# Designing a minibinder against a cyanobacterial HEPN domain

An aromatic phenylalanine, set on a helix among leucines and lysines, is the most distinctive residue of this site. The target is a MAE-28990/MAE-18760-like HEPN domain-containing protein from Cyanophyceae, and the binder was a 93-residue minibinder.

Target sequence: MKSKLFEDFDERAQEVSKYFFLLQNLEQGSIQLAMGNVKHQKVKKIDTELEKTLKATGFLLLYNLIESTIRNAI

Starting binder: MIDLAAALLKMLEAMLEEIAKEVKTKKKKKIKIFILIPRRKIRRIIRKFVRNDPSNTDAMIYLFRVIKKLIIRLITIIEEEEEEEEEEEKRRK

Computed backbone of the complex, before any changes:
Amino acid sequence: MKSKLFEDFDERAQEVSKYFFLLQNLEQGSIQLAMGNVKHQKVKKIDTELEKTLKATGFLLLYNLIESTIRNAI
Amino acid sequence: MIDLAAALLKMLEAMLEEIAKEVKTKKKKKIKIFILIPRRKIRRIIRKFVRNDPSNTDAMIYLFRVIKKLIIRLITIIEEEEEEEEEEEKRRK
Repeated sequence: MKSKLFEDFDERAQEVSKYFFLLQNLEQGSIQLAMGNVKHQKVKKIDTELEKTLKATGFLLLYNLIESTIRNAI
Repeated sequence: MIDLAAALLKMLEAMLEEIAKEVKTKKKKKIKIFILIPRRKIRRIIRKFVRNDPSNTDAMIYLFRVIKKLIIRLITIIEEEEEEEEEEEKRRK
């Protein structure tokens, strides 16, 4: 059964999932930030402040997902 | 950064409490019970997350998966309750 409420939640949850997939792969080293041209790519390490911001954004996305879904359901 | 993560988790907990109060004043008792039960589980996960490393992405993903499951069950309960109410109204008329 797929209601409008479920479909809206699933769509938002998929976007959050993509974000966490990126974060997880950045931490594992499966995805790397590179600067330079194709021939001479340099891996750039995310500094501590950017890392904190990316993780805080993850919590904000979870917060928004929970709040919007529950408020729409009640 | 630890202060930020703790503040966000506090905001999440407070938001869930306010929504539970709203459900209390409305007709959906099942939603209230469902929210209260997962809140204890979520609080336990948040406590572990803060103790081990509040910036640990794996813990955030685990929390996300738990929350996703709980919200899907909540949606199912709400929709089943609405279907039951519609069927009862038909029988009375």

That phenylalanine is the target's Phe59. All structures and changes in binding described here were computed, and none was measured. Each step edited the binder and was compared with the running best.

## The helical face around Ile66 and Ile70

Step 1 changed aspartate 58 to serine and isoleucine 71 to valine. Asp58 had hydrogen-bonded to target Gln24, while Ile71 lay against Phe9, Ile66 and Thr69. The variant ranked about level with the start and was set aside. Ser58 made no lasting contact and Val71 lost Ile66, so those contacts were perhaps dispensable, or offset by new packing elsewhere.

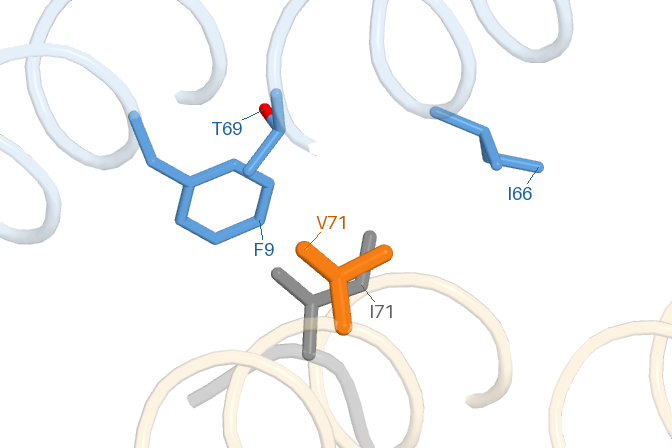
Isoleucine 71 to valine, with the old side chain gray, the new one orange, and target Phe9, Ile66 and Thr69 blue. These views use one predicted model apiece and draw its polar contacts as dashes; a bond that most other predictions lack is treated as absent in the text.

Step 2 changed methionine 15 to phenylalanine, in the first helix, where it had touched target Tyr63, Ile66 and Glu67. This ranked better and became the running best. The ring met Glu67, Ile70 and Arg71, probably covering that surface more effectively than flexible methionine.

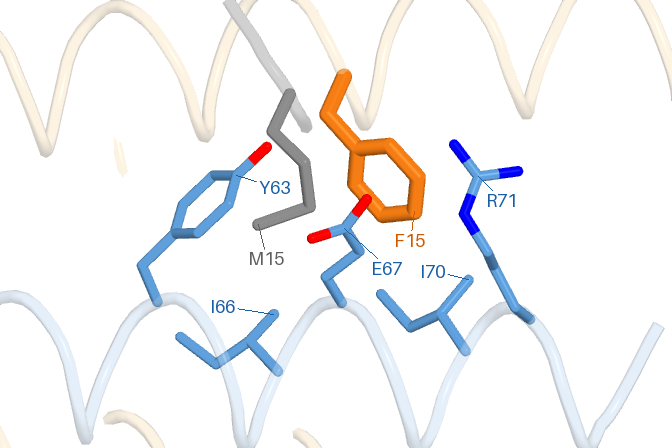
Methionine 15 to phenylalanine, with target Tyr63, Ile66, Glu67, Ile70 and Arg71.

Further along that helix, step 3 changed valine 23 to isoleucine, beside target Ile74. The ranking hardly moved, and valine stayed. Isoleucine touched the same residue, suggesting that an extra carbon added little at this edge.

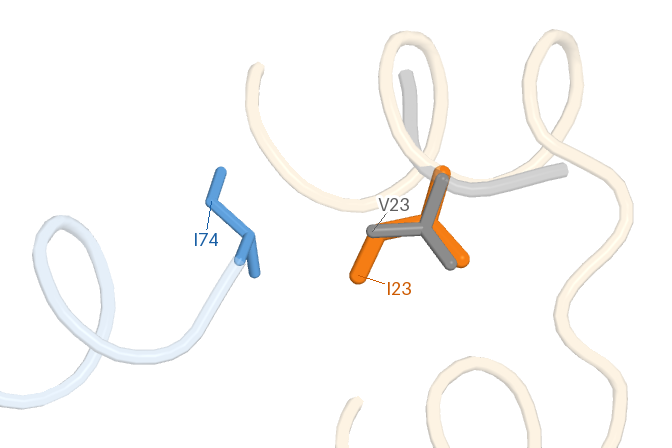
Valine 23 to isoleucine, beside target Ile74.

## The flanks near Tyr63 and Glu27

Step 4 combined isoleucine 46 to phenylalanine with threonine 57 to valine. Ile46, in the second helix, had no steady partner; Thr57, in the third, touched target Leu23 and Gln24 and hydrogen-bonded to Glu27. The pair ranked better and was carried forward. Phe46 reached Tyr63, while Val57 kept threonine's neighbours and made a backbone hydrogen bond with Glu27. Added nonpolar packing plausibly helped, though neither edit was tested alone.

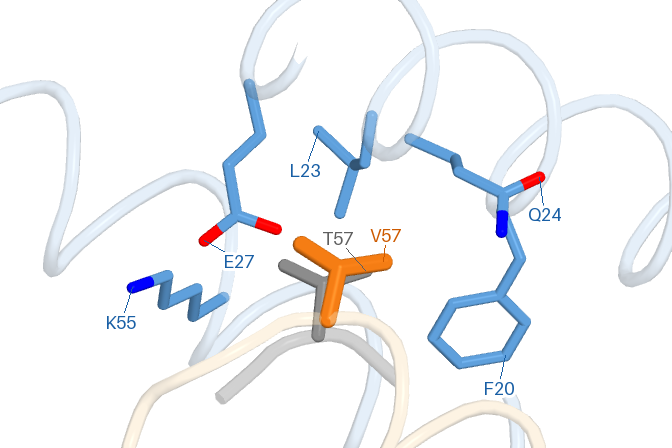
Threonine 57 to valine, with target Phe20, Leu23, Gln24, Glu27 and Lys55.

Step 5 changed phenylalanine 15 to leucine, glutamate 18 to leucine and phenylalanine 49 to tyrosine. On the target, Phe15 had touched Glu67, Ile70 and Arg71, Glu18 formed a salt bridge with Arg71, and Phe49 met Phe59 and Leu62. The result ranked far worse and was dropped. Leu15 touched Ile66 and Glu67, but Leu18 and Tyr49 had no stable partners. Lost ring packing and the broken charge pair could both have contributed.

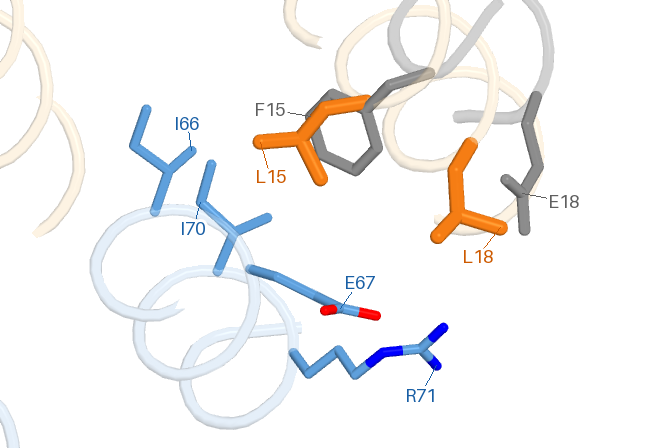
Phenylalanine 15 to leucine and glutamate 18 to leucine, with the old binder overlaid on the new pose near target Ile66, Glu67, Ile70 and Arg71.

In step 6, the edits were leucine 12 to phenylalanine and isoleucine 19 to methionine, at positions touching target Tyr63 and Ile74 respectively. This design ranked much worse and was discarded. Phe12 added Ile66 and Met19 added Ile70, although binder Ile37 lost Ile70. These contacts do not explain so large a drop.

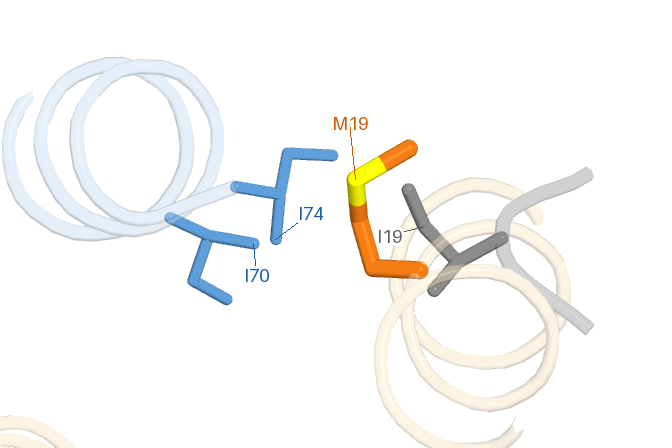
Isoleucine 19 to methionine, with the old binder overlaid on the new pose near target Ile70 and Ile74.

## The hydrophobic stretch from Phe59 to Phe9

Step 7 changed aspartate 53 to valine, methionine 60 to isoleucine and isoleucine 71 to leucine. Asp53, in a loop, had no regular contact. Met60 touched target Phe20, Lys55, Gly58 and Phe59, and Ile71 touched Phe9 and Thr69. Together the edits ranked better, giving a new running best. Val53 settled against Lys52, Lys55, Ala56 and Phe59, Ile60 lost only Gly58, and Leu71 added Leu65 and Ile66. Binder Arg39 also gained a salt bridge to Glu67. Fuller hydrophobic coverage was a likely cause, but the credit cannot be divided.

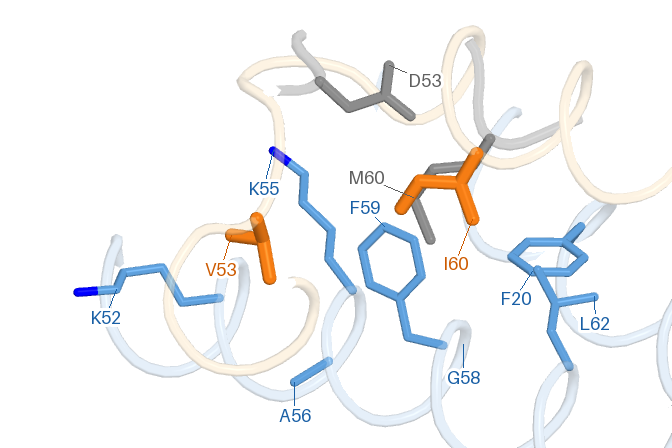
Methionine 60 to isoleucine and aspartate 53 to valine, with target Phe20, Lys52, Lys55, Ala56 and Phe59.

Step 8 changed phenylalanine 46 to tyrosine, isoleucine 67 to glutamine and glutamate 79 to proline. Phe46 had rested on target Phe59, Leu62, Tyr63 and Ile66, Ile67 on Ile66, and Glu79 hydrogen-bonded to Ser3. Ranking far worse, the variant was rejected. It could not be placed reliably on the target. Polar groups may have disturbed the oily interface, or proline may have disrupted the helix.

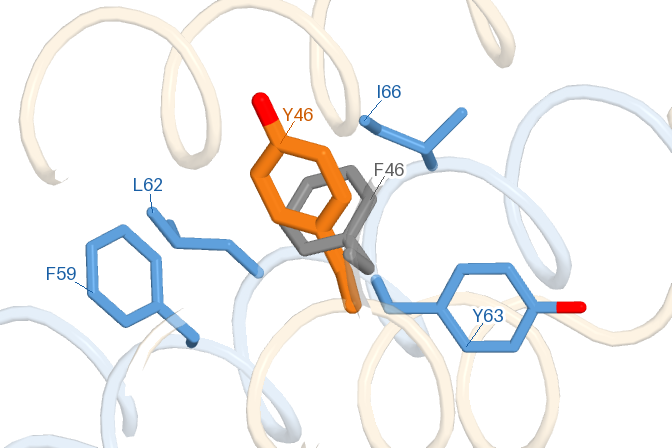
Phenylalanine 46 to tyrosine, overlaid on the earlier pose among target Phe59, Leu62, Tyr63 and Ile66.

Step 9 changed phenylalanine 49 to isoleucine, valine 50 to alanine and isoleucine 60 to leucine. Their target partners had been Phe59 for Phe49, Ala56 and Leu60 for Val50, and Phe20, Lys55 and Phe59 for Ile60. The combination ranked far worse and was not kept. Positions 49 and 60 retained their partners, but Ala50 only grazed Ala56, and backbone hydrogen bonds to Lys55 and Glu27 disappeared. Smaller side chains at 49 and 50 may have loosened the fit.

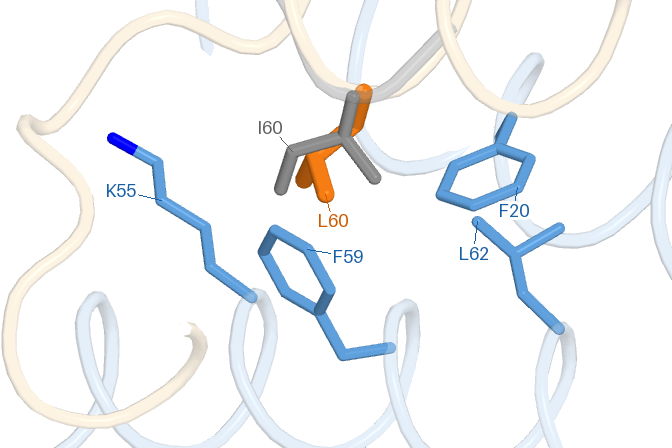
Isoleucine 60 to leucine, with target Phe20, Lys55, Phe59 and Leu62.

Step 10 brought arginine 43 to leucine, leucine 71 to histidine and glutamate 79 to aspartate. Arg43 had leaned on target Tyr63, Leu71 on Phe9, Leu65, Ile66 and Thr69, and Glu79 bonded to Ser3. The design ranked much worse and was abandoned. Its predicted pose was too uncertain to interpret, though a polar histidine in a largely nonpolar pocket was a reasonable suspect.

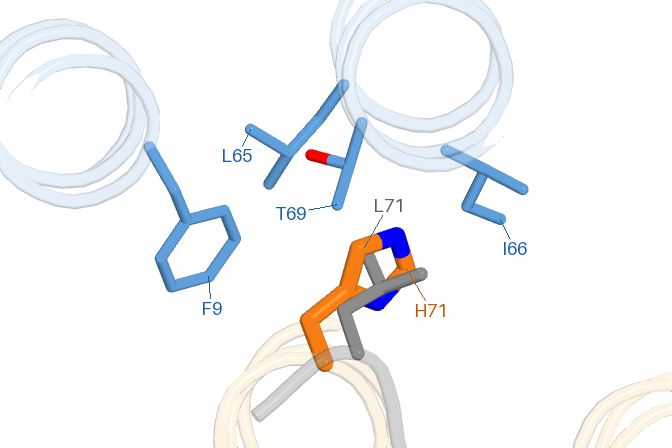
Leucine 71 to histidine, with target Phe9, Leu65, Ile66 and Thr69.

Step 11 changed phenylalanine 46 to valine, phenylalanine 64 to tyrosine and leucine 74 to lysine. Phe46 had spanned target Phe59, Leu62, Tyr63 and Ile66; Phe64 sat among Val16, Ser17, Phe20, Leu62 and Leu65; Leu74 touched Ile70 and Ala73. These edits ranked far worse and went no further. The binder shifted, and Val46 and Lys74 had no steady contacts. Tyr64 hydrogen-bonded to Ser17 and the backbone of Ala13, which apparently could not repay the lost packing.

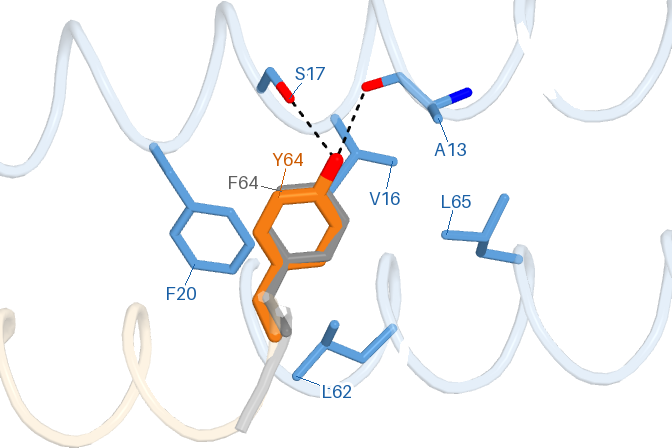
Phenylalanine 64 to tyrosine, with target Ala13, Val16, Ser17, Phe20, Leu62 and Leu65.

## The surroundings of Ala56 and Phe59

Step 12 paired phenylalanine 34 to leucine with valine 50 to isoleucine. Phe34 had no consistent contact, while Val50 touched target Ala56 and Leu60. The ranking was essentially unchanged, so the running best stood. Leu34 also lacked a partner and Ile50 kept only Ala56, suggesting room for a slightly larger side chain but no reward.

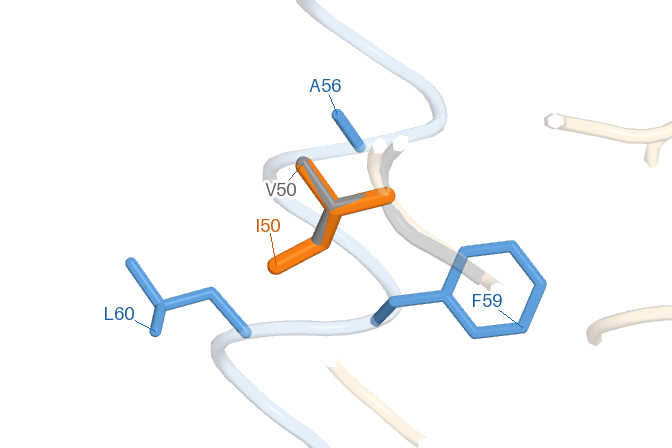
Valine 50 to isoleucine, with target Ala56, Phe59 and Leu60.

Step 13 changed phenylalanine 49 to tyrosine, asparagine 56 to aspartate and isoleucine 60 to asparagine. Phe49 had touched target Phe59, Asn56 brushed Glu27 and Lys55, and Ile60 met Phe20, Lys55 and Phe59. The variant ranked far worse and was dropped. Tyr49 lost its contact, Asn60 kept only Phe20, and binder Asp56 and Asp58 lay near the negative Glu27. Repulsion probably compounded the poorer packing.

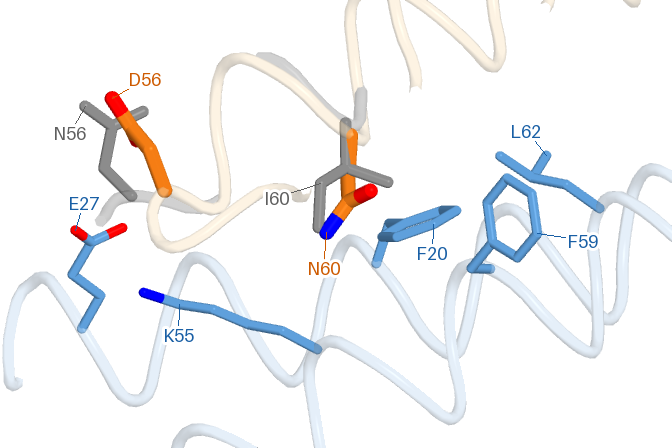
Isoleucine 60 to asparagine and asparagine 56 to aspartate, with target Phe20, Glu27, Lys55 and Phe59.

Step 14 changed arginine 39 to glycine, phenylalanine 49 to arginine and glutamate 79 to leucine. The old residues had supplied, respectively, the salt bridge to target Glu67, packing against Phe59 and the hydrogen bond to Ser3. This too ranked much worse and was rejected. No trustworthy pose emerged, perhaps because each replacement was chemically unsuited to the old interaction.

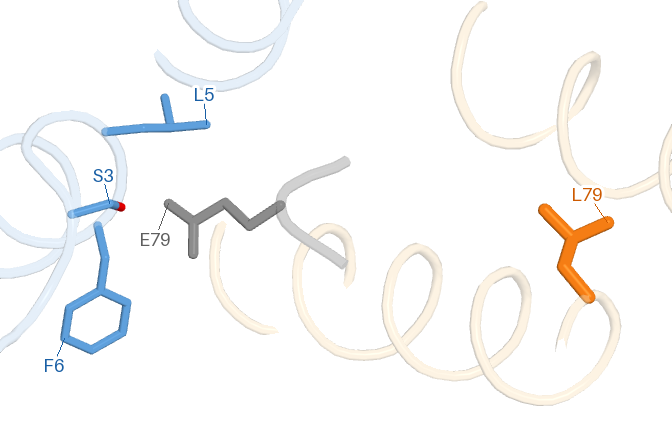
Glutamate 79 to leucine, overlaid on the earlier pose near target Ser3, Leu5 and Phe6.

Step 15 changed phenylalanine 49 to glutamine, again at the contact with target Phe59. On its own, this edit ranked far worse, and phenylalanine stayed. Gln49 scarcely reached Phe59, and binder Phe46 lost Leu62 and Tyr63. The ring at 49 therefore seemed to support neighbouring contacts, consistent with the poor ranking of every variant that replaced it.

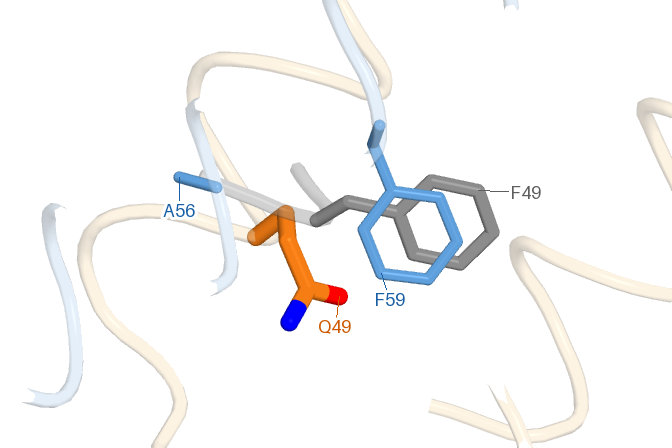
Phenylalanine 49 to glutamine, with the old binder overlaid on the new pose near target Ala56 and Phe59.

Step 16 changed alanine 14 to aspartate and leucine 63 to phenylalanine. Ala14 had no steady partner, and Leu63 touched target Leu62. The pair ranked far worse and was discarded. Phe63 met Phe59 instead, while binder Val53 lost Lys52 and Phe59. The larger ring may have crowded its neighbours, though Asp14, still without a partner, could have weakened its helix.

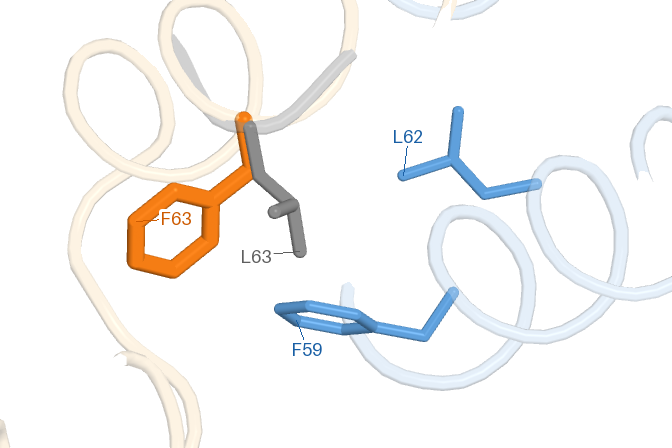
Leucine 63 to phenylalanine, with target Phe59 and Leu62.

## The whole interface

The overall best came from step 7 and ranked far better than the start, with a confidently predicted interface. It carried Phe15, Phe46, Val53, Val57, Ile60 and Leu71.

Final binder: MIDLAAALLKMLEAFLEEIAKEVKTKKKKKIKIFILIPRRKIRRIFRKFVRNVPSNVDAIIYLFRVIKKLLIRLITIIEEEEEEEEEEEKRRK

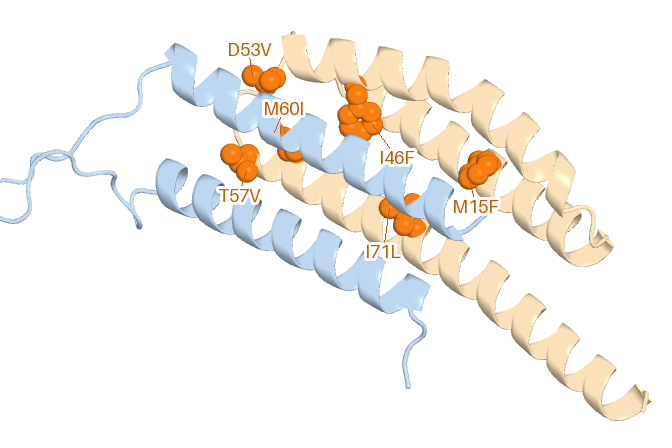
The final complex, with the target pale blue, the binder pale orange and side chains that differ from the start as orange spheres.

The predictions favored close nonpolar coverage of target Phe59 and its neighbours, with phenylalanines at binder positions 46 and 49 and aliphatic side chains at 50, 53, 60 and 63. Binder Phe64 lay against target Phe20, Leu71 and Ile75 against Phe9, and Phe15 against Ile70. Only the phenylalanines at 15 and 49 were supported by single edits. Around this core, the favored design paired binder Arg39 with target Glu67 and Glu79 with Ser3, and made backbone hydrogen bonds with Lys55 and Glu27.

The predictions disfavored variants with polar groups in the core, even tyrosine for phenylalanine, with smaller side chains at 46, 49 or 50, or with added negative charge near target Glu27. Extra bulk was no guarantee either, as variants with rings at binder positions 12 and 63 ranked far worse.